# Lecture notes: shaping a helical binder against an IrrE-like domain

The target is the IrrE N-terminal-like domain-containing protein from Bacteria.

Target sequence: MGYYEKGIALELAKKFQTTNPFEIAEHLKIHVFYKNLHPSIMGFYKNYEGNQYICINENLNAQEQIITCSHELGHCLMHKDVNTPFLRTNTFLSVDKFERQANLFAVELLVPDENWHAYATELITINAISKHTGIPEDLLLLKYKKLSRFLV

Starting binder, a 69-residue minibinder: MTEEEEFKILKEILEEIKEQLEEEPKDIIWIFALDQVIGYLSKKYPKQFKSLKKKYVKLLKKYEEIFRQ

This is the structural model for those sequences.
Amino acid sequence: MGYYEKGIALELAKKFQTTNPFEIAEHLKIHVFYKNLHPSIMGFYKNYEGNQYICINENLNAQEQIITCSHELGHCLMHKDVNTPFLRTNTFLSVDKFERQANLFAVELLVPDENWHAYATELITINAISKHTGIPEDLLLLKYKKLSRFLV
Amino acid sequence: MTEEEEFKILKEILEEIKEQLEEEPKDIIWIFALDQVIGYLSKKYPKQFKSLKKKYVKLLKKYEEIFRQ
């Protein structure tokens, strides 16, 4: 349950000594672009002629850009032949396997277990953790289904 | 958002991308955006997109050819 995605995120964070998805993309020589995309699109990735590209909607706030870059980085690492835009309306509740895997990778990269344990001790609820970290509740819930039984 | 509303928005997105490519025919990022939206519509809305798919696939091939020149 998310072990594959967690393993990849931890390996990269250790290898490059960062959890910043933009820094990881740079180390992996993934090309990151910004475009004025429609408000419904957060970003997308593309594998083209041996090169990998991430496009981020330039209109997103800084936190949304980090989350979007993390999501698309997941696709670059796990889904090289599958290309699907990251849509605002279906961001974290998608039943699509590949989108769920990208979201799991993103939350495992951005919220390592060490950080989660600290948050769970001090903040108690998913809502409080979300407000503290800037990470949407739906994304946090993907990481810790057992935590949702305390908060539902 | 209903499926009808999502489909309408995605059609608007295709037209916006077309306009961007008319201004910048060799911008590969807009070519990628077009490909992505065509793929999404083809997978999720195959019946509704069927009448439009040929048009936008032809558009995609046109700009892919222009980019390679």
């Amino acid at each position: 349950m998310g072990y594959y995605e967690k393993g990849i995120a931890l390996e990269l964070a250790k290898k490059f000594q960062t959890t910043n998805p933009f820094e990881i993309a740079e180390h992996l020589k993934i090309h990151v672009f910004y475009k004025n995309l429609h408000p419904s699109i957060m970003g997308f990735y593309k594998n083209y002629e041996g090169n990998q590209y991430i496009c981020i909607n330039e209109n997103l706030n800084a936190q949304e850009q980090i989350i979007t870059c993390s999501h698309e980085l997941g696709h670059c690492l796990m889904h090289k032949d599958v290309n699907t835009p990251f849509l605002r309306t279906n961001t974290f509740l998608s039943v699509d396997k590949f989108e769920r895997q990208a979201n799991l990778f993103a939350v495992e990269l951005l919220v390592p277990d060490e950080n989660w344990h600290a948050y769970a001790t001090e903040l108690i609820t998913i809502n409080a953790i979300s407000k503290h970290t800037g990470i949407p509740e739906d994304l946090l819930l993907l990481k810790y289904k057992k935590l949702s039984r305390f908060l539902v | 958002m209903t499926e009808e509303e999502e489909f309408k928005i995605l059609k608007e997105i295709l037209e916006e991308i077309k306009e961007q490519l008319e201004e910048e025919p060799k911008d590969i990022i807009w070519i990628f955006a077009l490909d992505q939206v065509i793929g999404y519509l083809s997978k999720k809305y195959p019946k509704q997109f069927k009448s439009l798919k040929k048009k936008y696939v032809k558009l995609l091939k046109k700009y892919e050819e222009i980019f390679r020149q």

Every structure and every outcome below was computed, with binding judged from modelled complexes and the quality of their interfaces; nothing was measured.

## Helix 2, positions 30 and 40

It is W30Y that is being evaluated, tryptophan to tyrosine at position 30 of the binder, and the resulting binder is predicted to be a tighter binder of the target than the baseline, which here is the starting design. Residue 30 sits on helix 2. Trp30 lay against the target's Lys35 and Leu37, and Tyr30 kept both contacts. Nearby, two binder side chains on helix 1 picked up hydrogen bonds to the target's backbone: Glu16 at His38 and Gln20 at Asn36. A likely reason is that tyrosine, smaller than tryptophan, still covers the same surface while leaving its neighbours more room. W30Y was carried forward into the baseline.

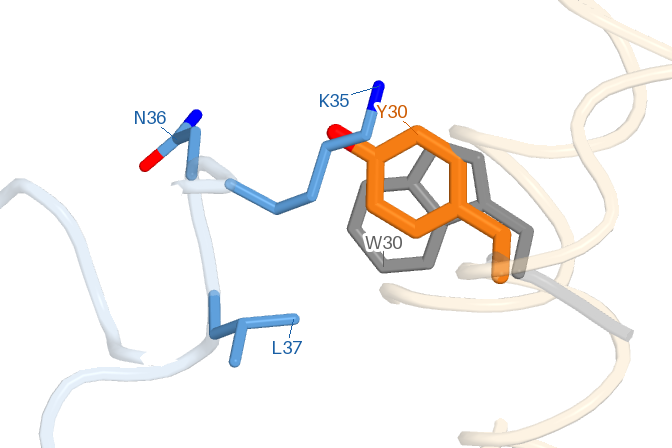
W30Y on the binder, with the old side chain in gray, the new one in orange and the target's Lys35, Asn36 and Leu37 in blue. In every panel, a dashed line is a polar contact in that particular model; a bond that most other predictions lack is treated as absent in the text.

Let's talk about Y40F. It isn't predicted to change binding to the target. Position 40 lies further along helix 2, where Tyr40 rested on the target's Pro85 and Leu87. Phe40 rested on the same two residues. The mutation removes only a hydroxyl and leaves the ring, so the ring probably does most of the work against this nonpolar pair. The baseline kept Tyr40.

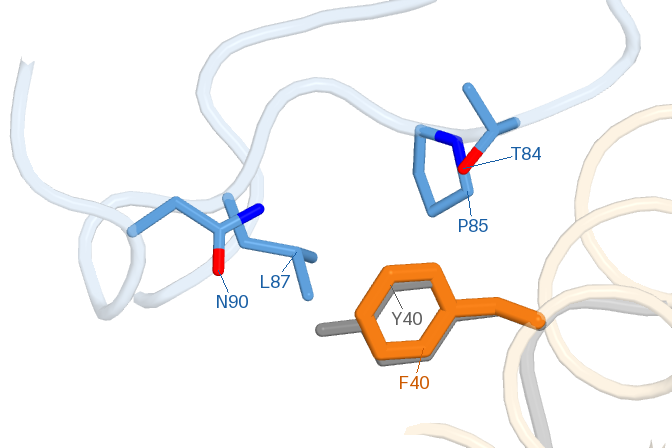
Y40F on the binder, with the target's Thr84, Pro85, Leu87 and Asn90.

## Helix 2, positions 29, 36 and 32

Model output for I29T: severely impaired binding to the target. Ile29 of the binder packed against the target's Phe33, Lys35 and Cys55. Thr29 held on to Lys35 and Cys55 but lost Phe33, and the binder's Gln36 also gave up its contact with the target's Thr84. Threonine is smaller and more polar than isoleucine, which probably suits a neighbour like Phe33 poorly. Ile29 stayed in the baseline.

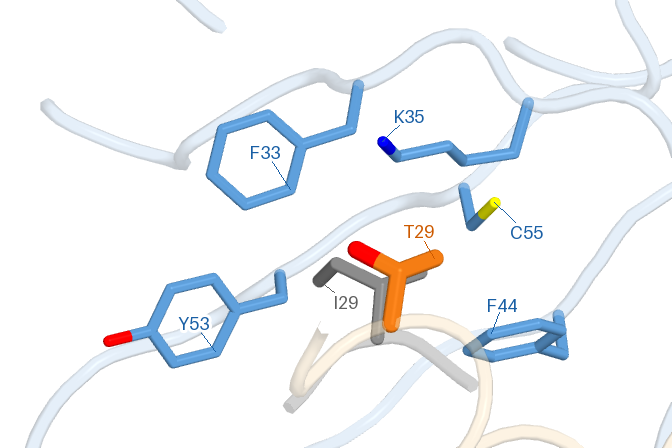
I29T on the binder, with the target's Phe33, Lys35, Phe44, Tyr53 and Cys55.

The interaction made by the Q36Y variant is predicted to lose a great deal of strength against the baseline. Gln36 touched the target's Phe44, Asn83 and Thr84, and its side chain hydrogen-bonded to the backbone of Tyr45 and Thr84. Tyr36 touched more of the target, adding Tyr45 and Pro85, but kept only the bond to Thr84's backbone. Elsewhere on the binder, Gln20 lost its hydrogen bond to Asn36's backbone and Ile28 lost its packing on the target's Tyr48. More contact did not mean a better prediction here; the ring may simply be too bulky for the spot. The mutation was dropped.

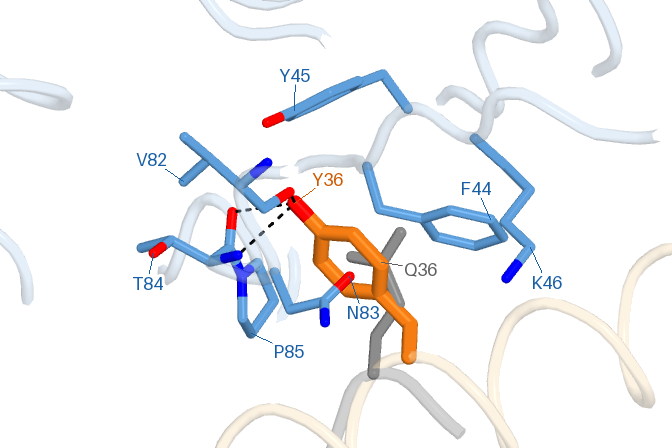
Q36Y on the binder, with the target's Phe44, Tyr45, Lys46, Val82, Asn83, Thr84 and Pro85.

It is F32I that is being evaluated, and the resulting binder is predicted to be a much looser binder of the target than the baseline. Phe32, also on helix 2, sat among four target residues: Phe44, Lys46, Tyr48 and Tyr53. With isoleucine there, the model could not settle on a reliable placement for the side chain, so no replacement contacts can be named. Three of those four neighbours are aromatic, and the loss of a matching ring is a plausible cause. The baseline kept Phe32.

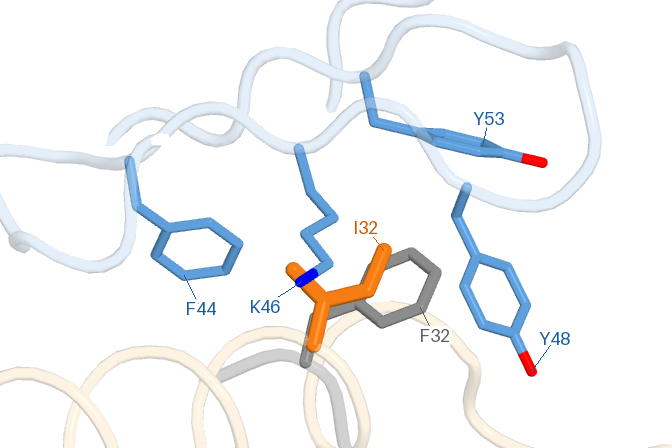
F32I on the binder, with the target's Phe44, Lys46, Tyr48 and Tyr53.

## Helix 2, positions 33, 36 and 35

Let's talk about A33Y. It is predicted to help binding to the target. Ala33 of the binder reached only the target's Phe44. Tyr33 kept that contact, added Leu37 and Ile41, and hydrogen-bonded to the backbone of His38. There was a cost on the binder's helix 1: Glu16 lost its packing on His38 and its bond to that residue's backbone, and Gln20 lost its bond to Asn36's backbone. The larger side chain probably more than repaid this by covering nonpolar surface that alanine could not reach. Tyr33 joined Tyr30 in the baseline.

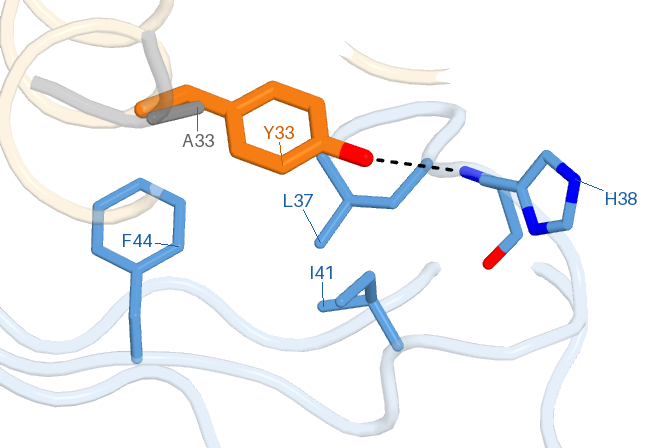
A33Y on the binder, with the target's Leu37, His38, Ile41 and Phe44.

Model output for Q36Y, tried again now that Tyr33 was in place: impaired binding to the target. In this baseline Gln36 packed on the target's Phe44 and Asn83, and hydrogen-bonded to Asn83 and to the backbone of Tyr45 and Thr84. Tyr36 packed on Phe44 and Pro85 and made none of those bonds. The predicted loss was plain, though not as large as in the earlier round. Bulk again seems a poor fit at this position, and Gln36 remained.

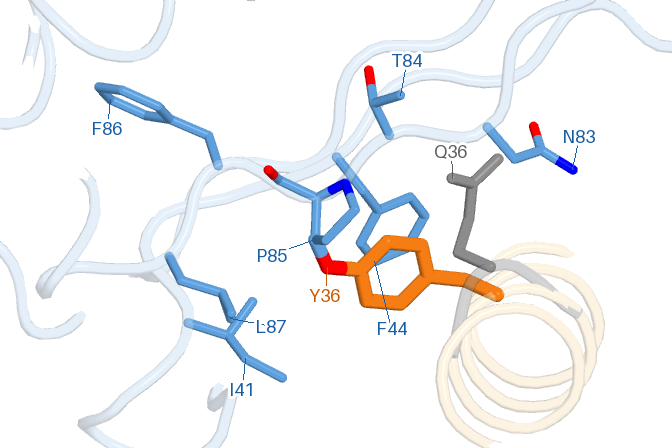
Q36Y on the binder carrying Tyr33, with the target's Ile41, Phe44, Asn83, Thr84, Pro85, Phe86 and Leu87.

The interaction made by the D35E variant is predicted to keep the strength of the baseline. Asp35, on helix 2, formed a salt bridge with the target's Lys46, and Glu35 formed the same one. Both side chains carry a negative charge, and that is probably what matters opposite a lysine, more than the small difference in length. The baseline stayed with Asp35.

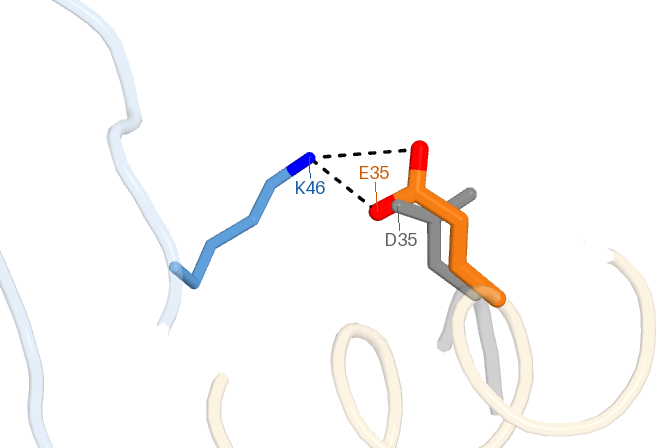
D35E on the binder, with the target's Lys46.

## Helix 2 against the target's strands

It is I29W that is being evaluated, and the resulting binder is predicted to be a looser binder of the target than the baseline. Ile29 packed on the target's Phe33, Lys35 and Cys55. Trp29 kept the first two and exchanged Cys55 for Tyr53. Around it, the binder's Phe32 lost its contact with that same Tyr53, and Arg68 on helix 3 lost both its hydrogen bond to the target's Tyr48 and its salt bridge with Glu49. Gln36 did gain packing on Thr84. Tryptophan is probably too large here to fit without disturbing its neighbours. Ile29 was retained.

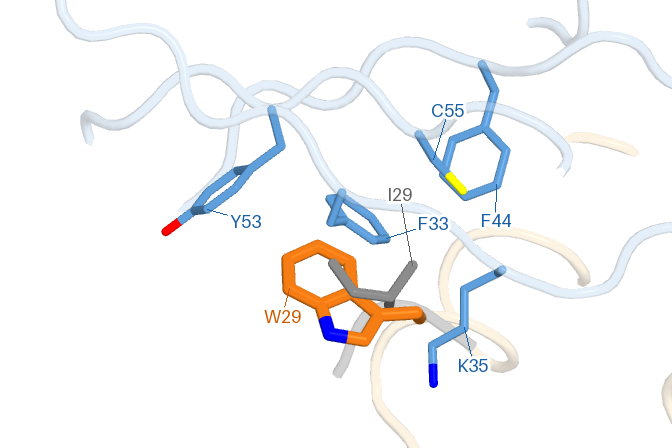
I29W on the binder, with the target's Phe33, Lys35, Phe44, Tyr53 and Cys55.

Let's talk about F32Y. It is predicted to hurt binding to the target badly. Tyr32 packed on the same four target residues as Phe32 had: Phe44, Lys46, Tyr48 and Tyr53. Away from the site, the binder's Arg68 lost its salt bridge with Glu49, while Gln36 gained packing on Thr84. These changes do not account for so large a drop. One possibility is that the added hydroxyl is unwelcome in a spot that suits a purely nonpolar ring. The mutation was not kept.

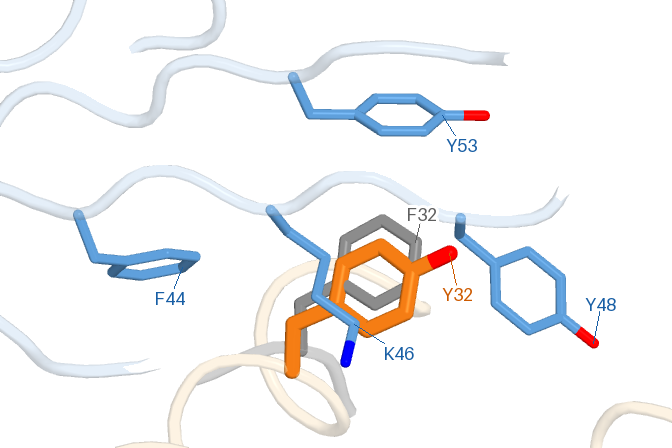
F32Y on the binder, with the target's Phe44, Lys46, Tyr48 and Tyr53.

## Helix 1 and the loop around His38

Model output for E16I: unaltered binding to the target. Glu16 sits on helix 1 of the binder and made only slight contact with the target's His38; Ile16 did no more. Small shifts occurred nearby. Gln20 gained a hydrogen bond to Asn36's backbone, Tyr30 lost one to the same residue's backbone, and Gln36 gained packing on Thr84. A side chain with so little contact probably has little influence, whatever its polarity. Glu16 stayed.

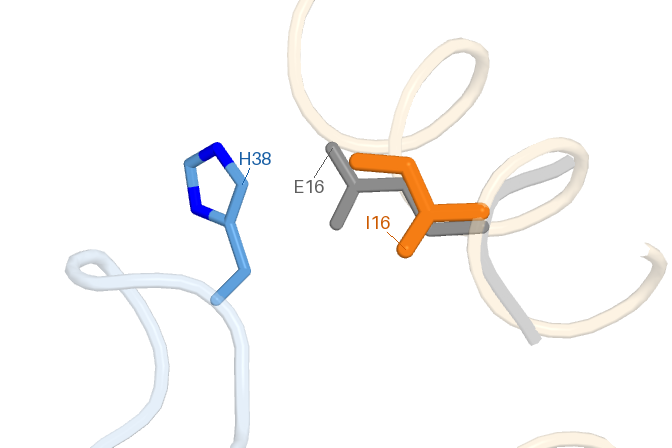
E16I on the binder, with the target's His38.

The interaction made by the I13N variant is predicted to lose much of its strength against the baseline. Ile13, on helix 1, packed on the target's His38 and Ile41. Asn13 still met His38 but no longer Ile41. The binder's Ile9 gained a contact with His38, while Arg68 lost its hydrogen bond to Tyr48 and its salt bridge with Glu49. A polar amide is likely a poor partner for Ile41. The baseline held on to Ile13.

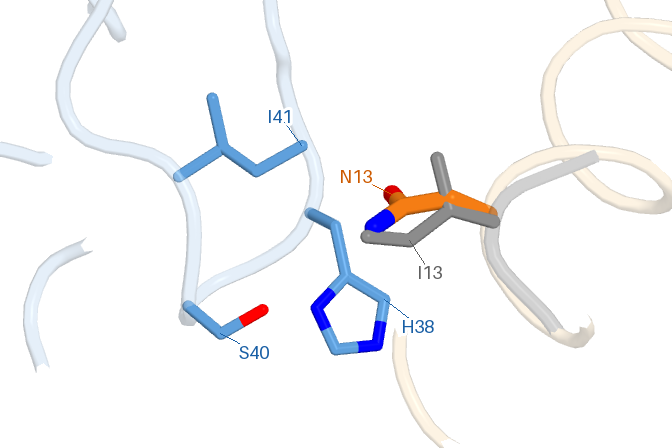
I13N on the binder, with the target's His38, Ser40 and Ile41.

## Positions 33 and 16, facing the same loop

It is Y33I that is being evaluated, and the resulting binder is predicted to be about as tight a binder of the target as the baseline. Ile33 kept Tyr33's packing on the target's Ile41 and Phe44 but lost Leu37 and the hydrogen bond to His38's backbone. Other binder residues shifted in both directions. Glu6 gained packing and a hydrogen bond at Thr89, and Glu16 gained packing on His38; Ile29 lost Cys55, Phe32 lost Tyr53, and Gln36 lost its bond to Thr84's backbone. These gains and losses may roughly cancel, with isoleucine still offering nonpolar surface. Tyr33 stayed in the baseline.

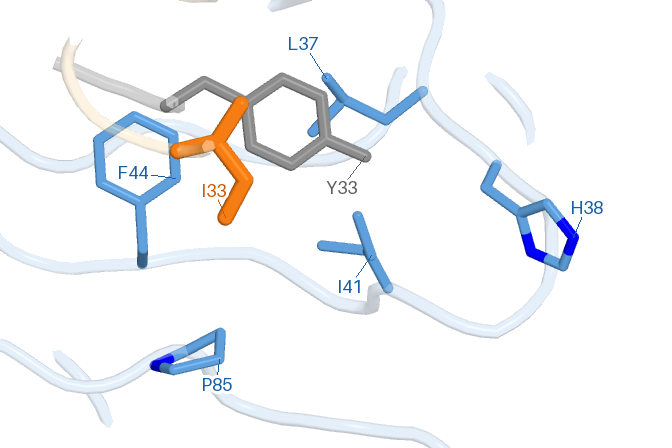
Y33I on the binder, with the target's Leu37, His38, Ile41, Phe44 and Pro85.

Let's talk about Y33F. It is predicted to hurt binding to the target. Phe33 packed on Leu37, Ile41 and Phe44 of the target exactly as Tyr33 did. The one listed difference was the missing hydrogen bond to His38's backbone. That suggests the hydroxyl is useful when the residue is aromatic, although Ile33 held its own without one, so the bond cannot be called essential. Tyr33 was kept.

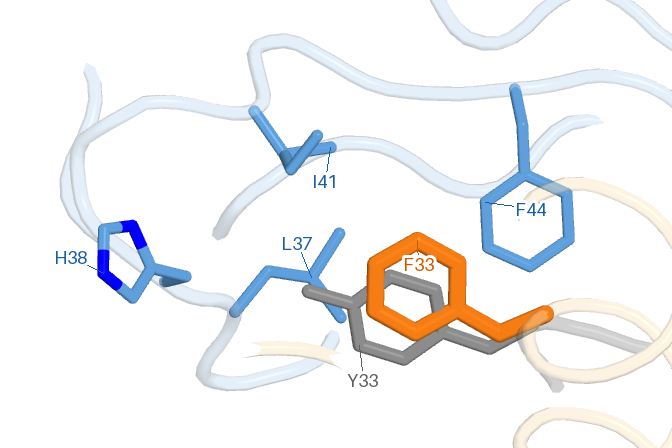
Y33F on the binder, with the target's Leu37, His38, Ile41 and Phe44.

Model output for E16Q: unaltered binding to the target. Gln16, like Glu16, only grazed the target's His38. The mutation removes a negative charge while nearly preserving size, so that charge probably contributes little here. The baseline did not change.

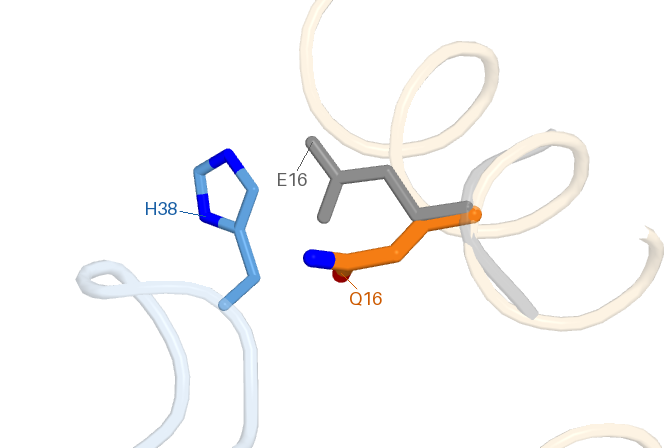
E16Q on the binder, with the target's His38.

## Helix 2, positions 29, 36 and 28

The interaction made by the I29A variant is predicted to lose strength against the baseline. Ala29 still touched the target's Phe33 and Lys35 but no longer reached Cys55, and the binder's Arg68 lost its hydrogen bond to Tyr48. Alanine is nonpolar but small, and it probably leaves part of this surface uncovered. Ile29 stayed once more.

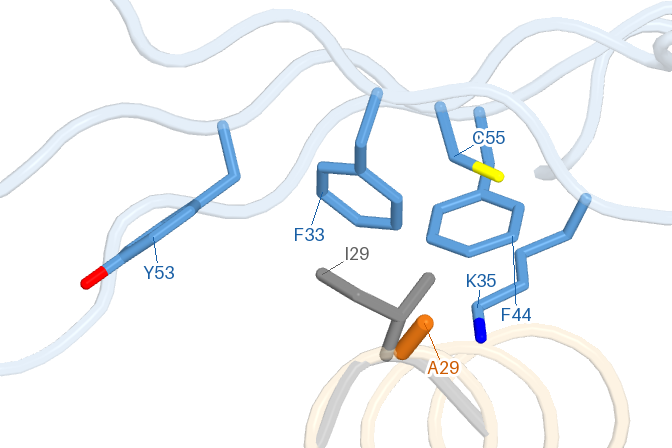
I29A on the binder, with the target's Phe33, Lys35, Phe44, Tyr53 and Cys55.

It is Q36T that is being evaluated, and the resulting binder is predicted to be a tighter binder of the target than the baseline. Gln36 had packed on the target's Phe44 and Asn83, with hydrogen bonds to Asn83 and to the backbone of Tyr45 and Thr84. Thr36 gave all of that up and packed on Thr84 and Pro85 instead. The contact list alone would not have foretold this. A compact side chain may simply fit better here, which agrees with the poor showing of tyrosine. Thr36 entered the baseline beside Tyr30 and Tyr33.

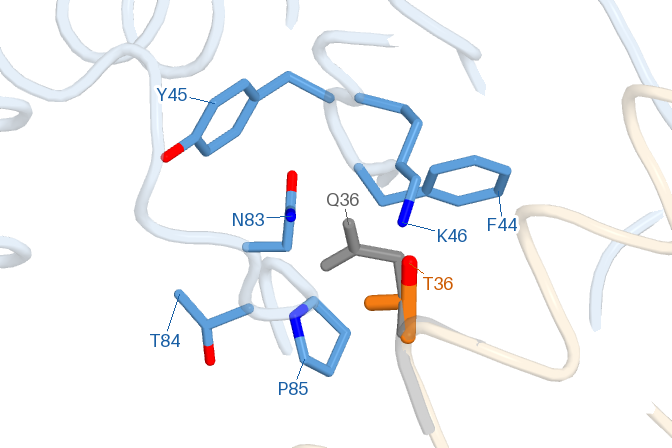
Q36T on the binder, with the target's Phe44, Tyr45, Lys46, Asn83, Thr84 and Pro85.

Let's talk about I28L. It isn't predicted to change binding to the target. Ile28, on helix 2, had no lasting contact with the target in this baseline, whereas Leu28 packed on Tyr48. The two side chains are alike in size and greasiness, so a similar result is unsurprising, and the extra contact brought no visible benefit. Ile28 remained.

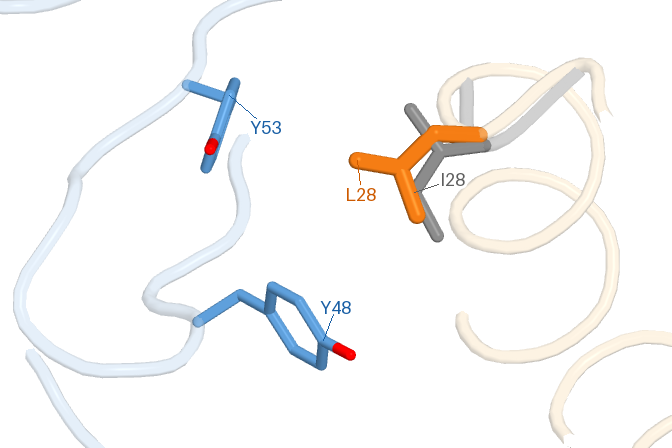
I28L on the binder, with the target's Tyr48 and Tyr53.

## Helix 1, position 9

Model output for I9M: unaltered binding to the target. Ile9 brushed against the target's His38 and Ser40; Met9 packed on both more firmly. Meanwhile the binder's Tyr30 lost its hydrogen bond to Asn36's backbone, which may have offset the gain. The baseline kept Ile9.

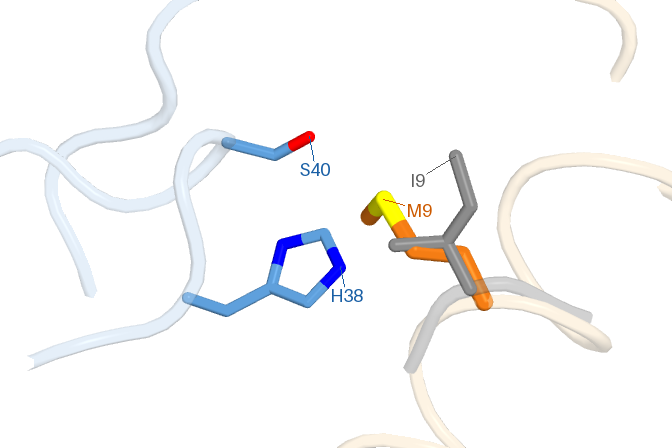
I9M on the binder, with the target's His38 and Ser40.

The best design overall is therefore the starting binder with W30Y, A33Y and Q36T, and it is predicted to bind far better than the start.

Best design: MTEEEEFKILKEILEEIKEQLEEEPKDIIYIFYLDTVIGYLSKKYPKQFKSLKKKYVKLLKKYEEIFRQ

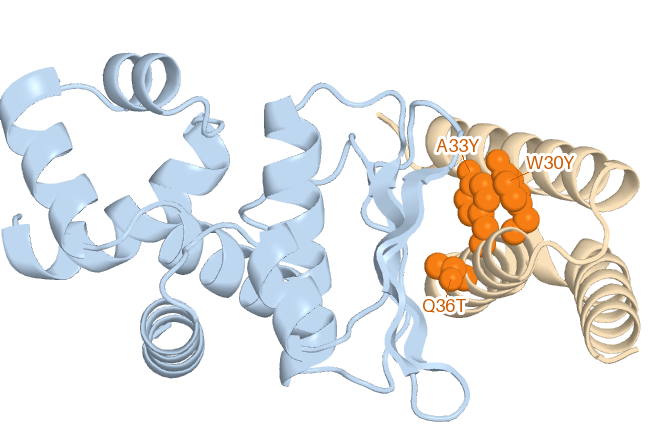
The whole complex, with the target in pale blue, the binder in pale orange and the side chains that differ from the start as orange spheres.

## What this target wants from a binder

The predictions favor a binder whose helix 2 carries most of the interface. At its centre, position 32 wants phenylalanine against the target's Phe44, Lys46, Tyr48 and Tyr53; both isoleucine and tyrosine were costly there. Position 29 wants a nonpolar side chain of middling size against Phe33, Lys35 and Cys55. Isoleucine was preferred to threonine, alanine and tryptophan.

Position 33 faces Leu37, Ile41 and Phe44, and rewards more reach than alanine has. Tyrosine and isoleucine were predicted to do equally well, phenylalanine less so. Position 36 favors the compact threonine over glutamine, and tyrosine is best avoided. At position 30, tyrosine was preferred to tryptophan beside Lys35. Position 40 wants an aromatic ring on Pro85 and Leu87, with or without the hydroxyl, and position 35 a negative charge facing Lys46.

On helix 1, position 13 should stay nonpolar to meet His38 and Ile41, since asparagine was costly. Positions 9, 16 and 28 tolerated the changes tried, so they are reasonable places to adjust other properties.

Two habits are worth taking away. Counting contacts is a weak guide: Tyr36 gained some and was predicted to do worse, while Thr36 lost hydrogen bonds and was predicted to do better. Also, several mutations coincided with lost contacts at Arg68, but it was never mutated itself, so its own importance remains open.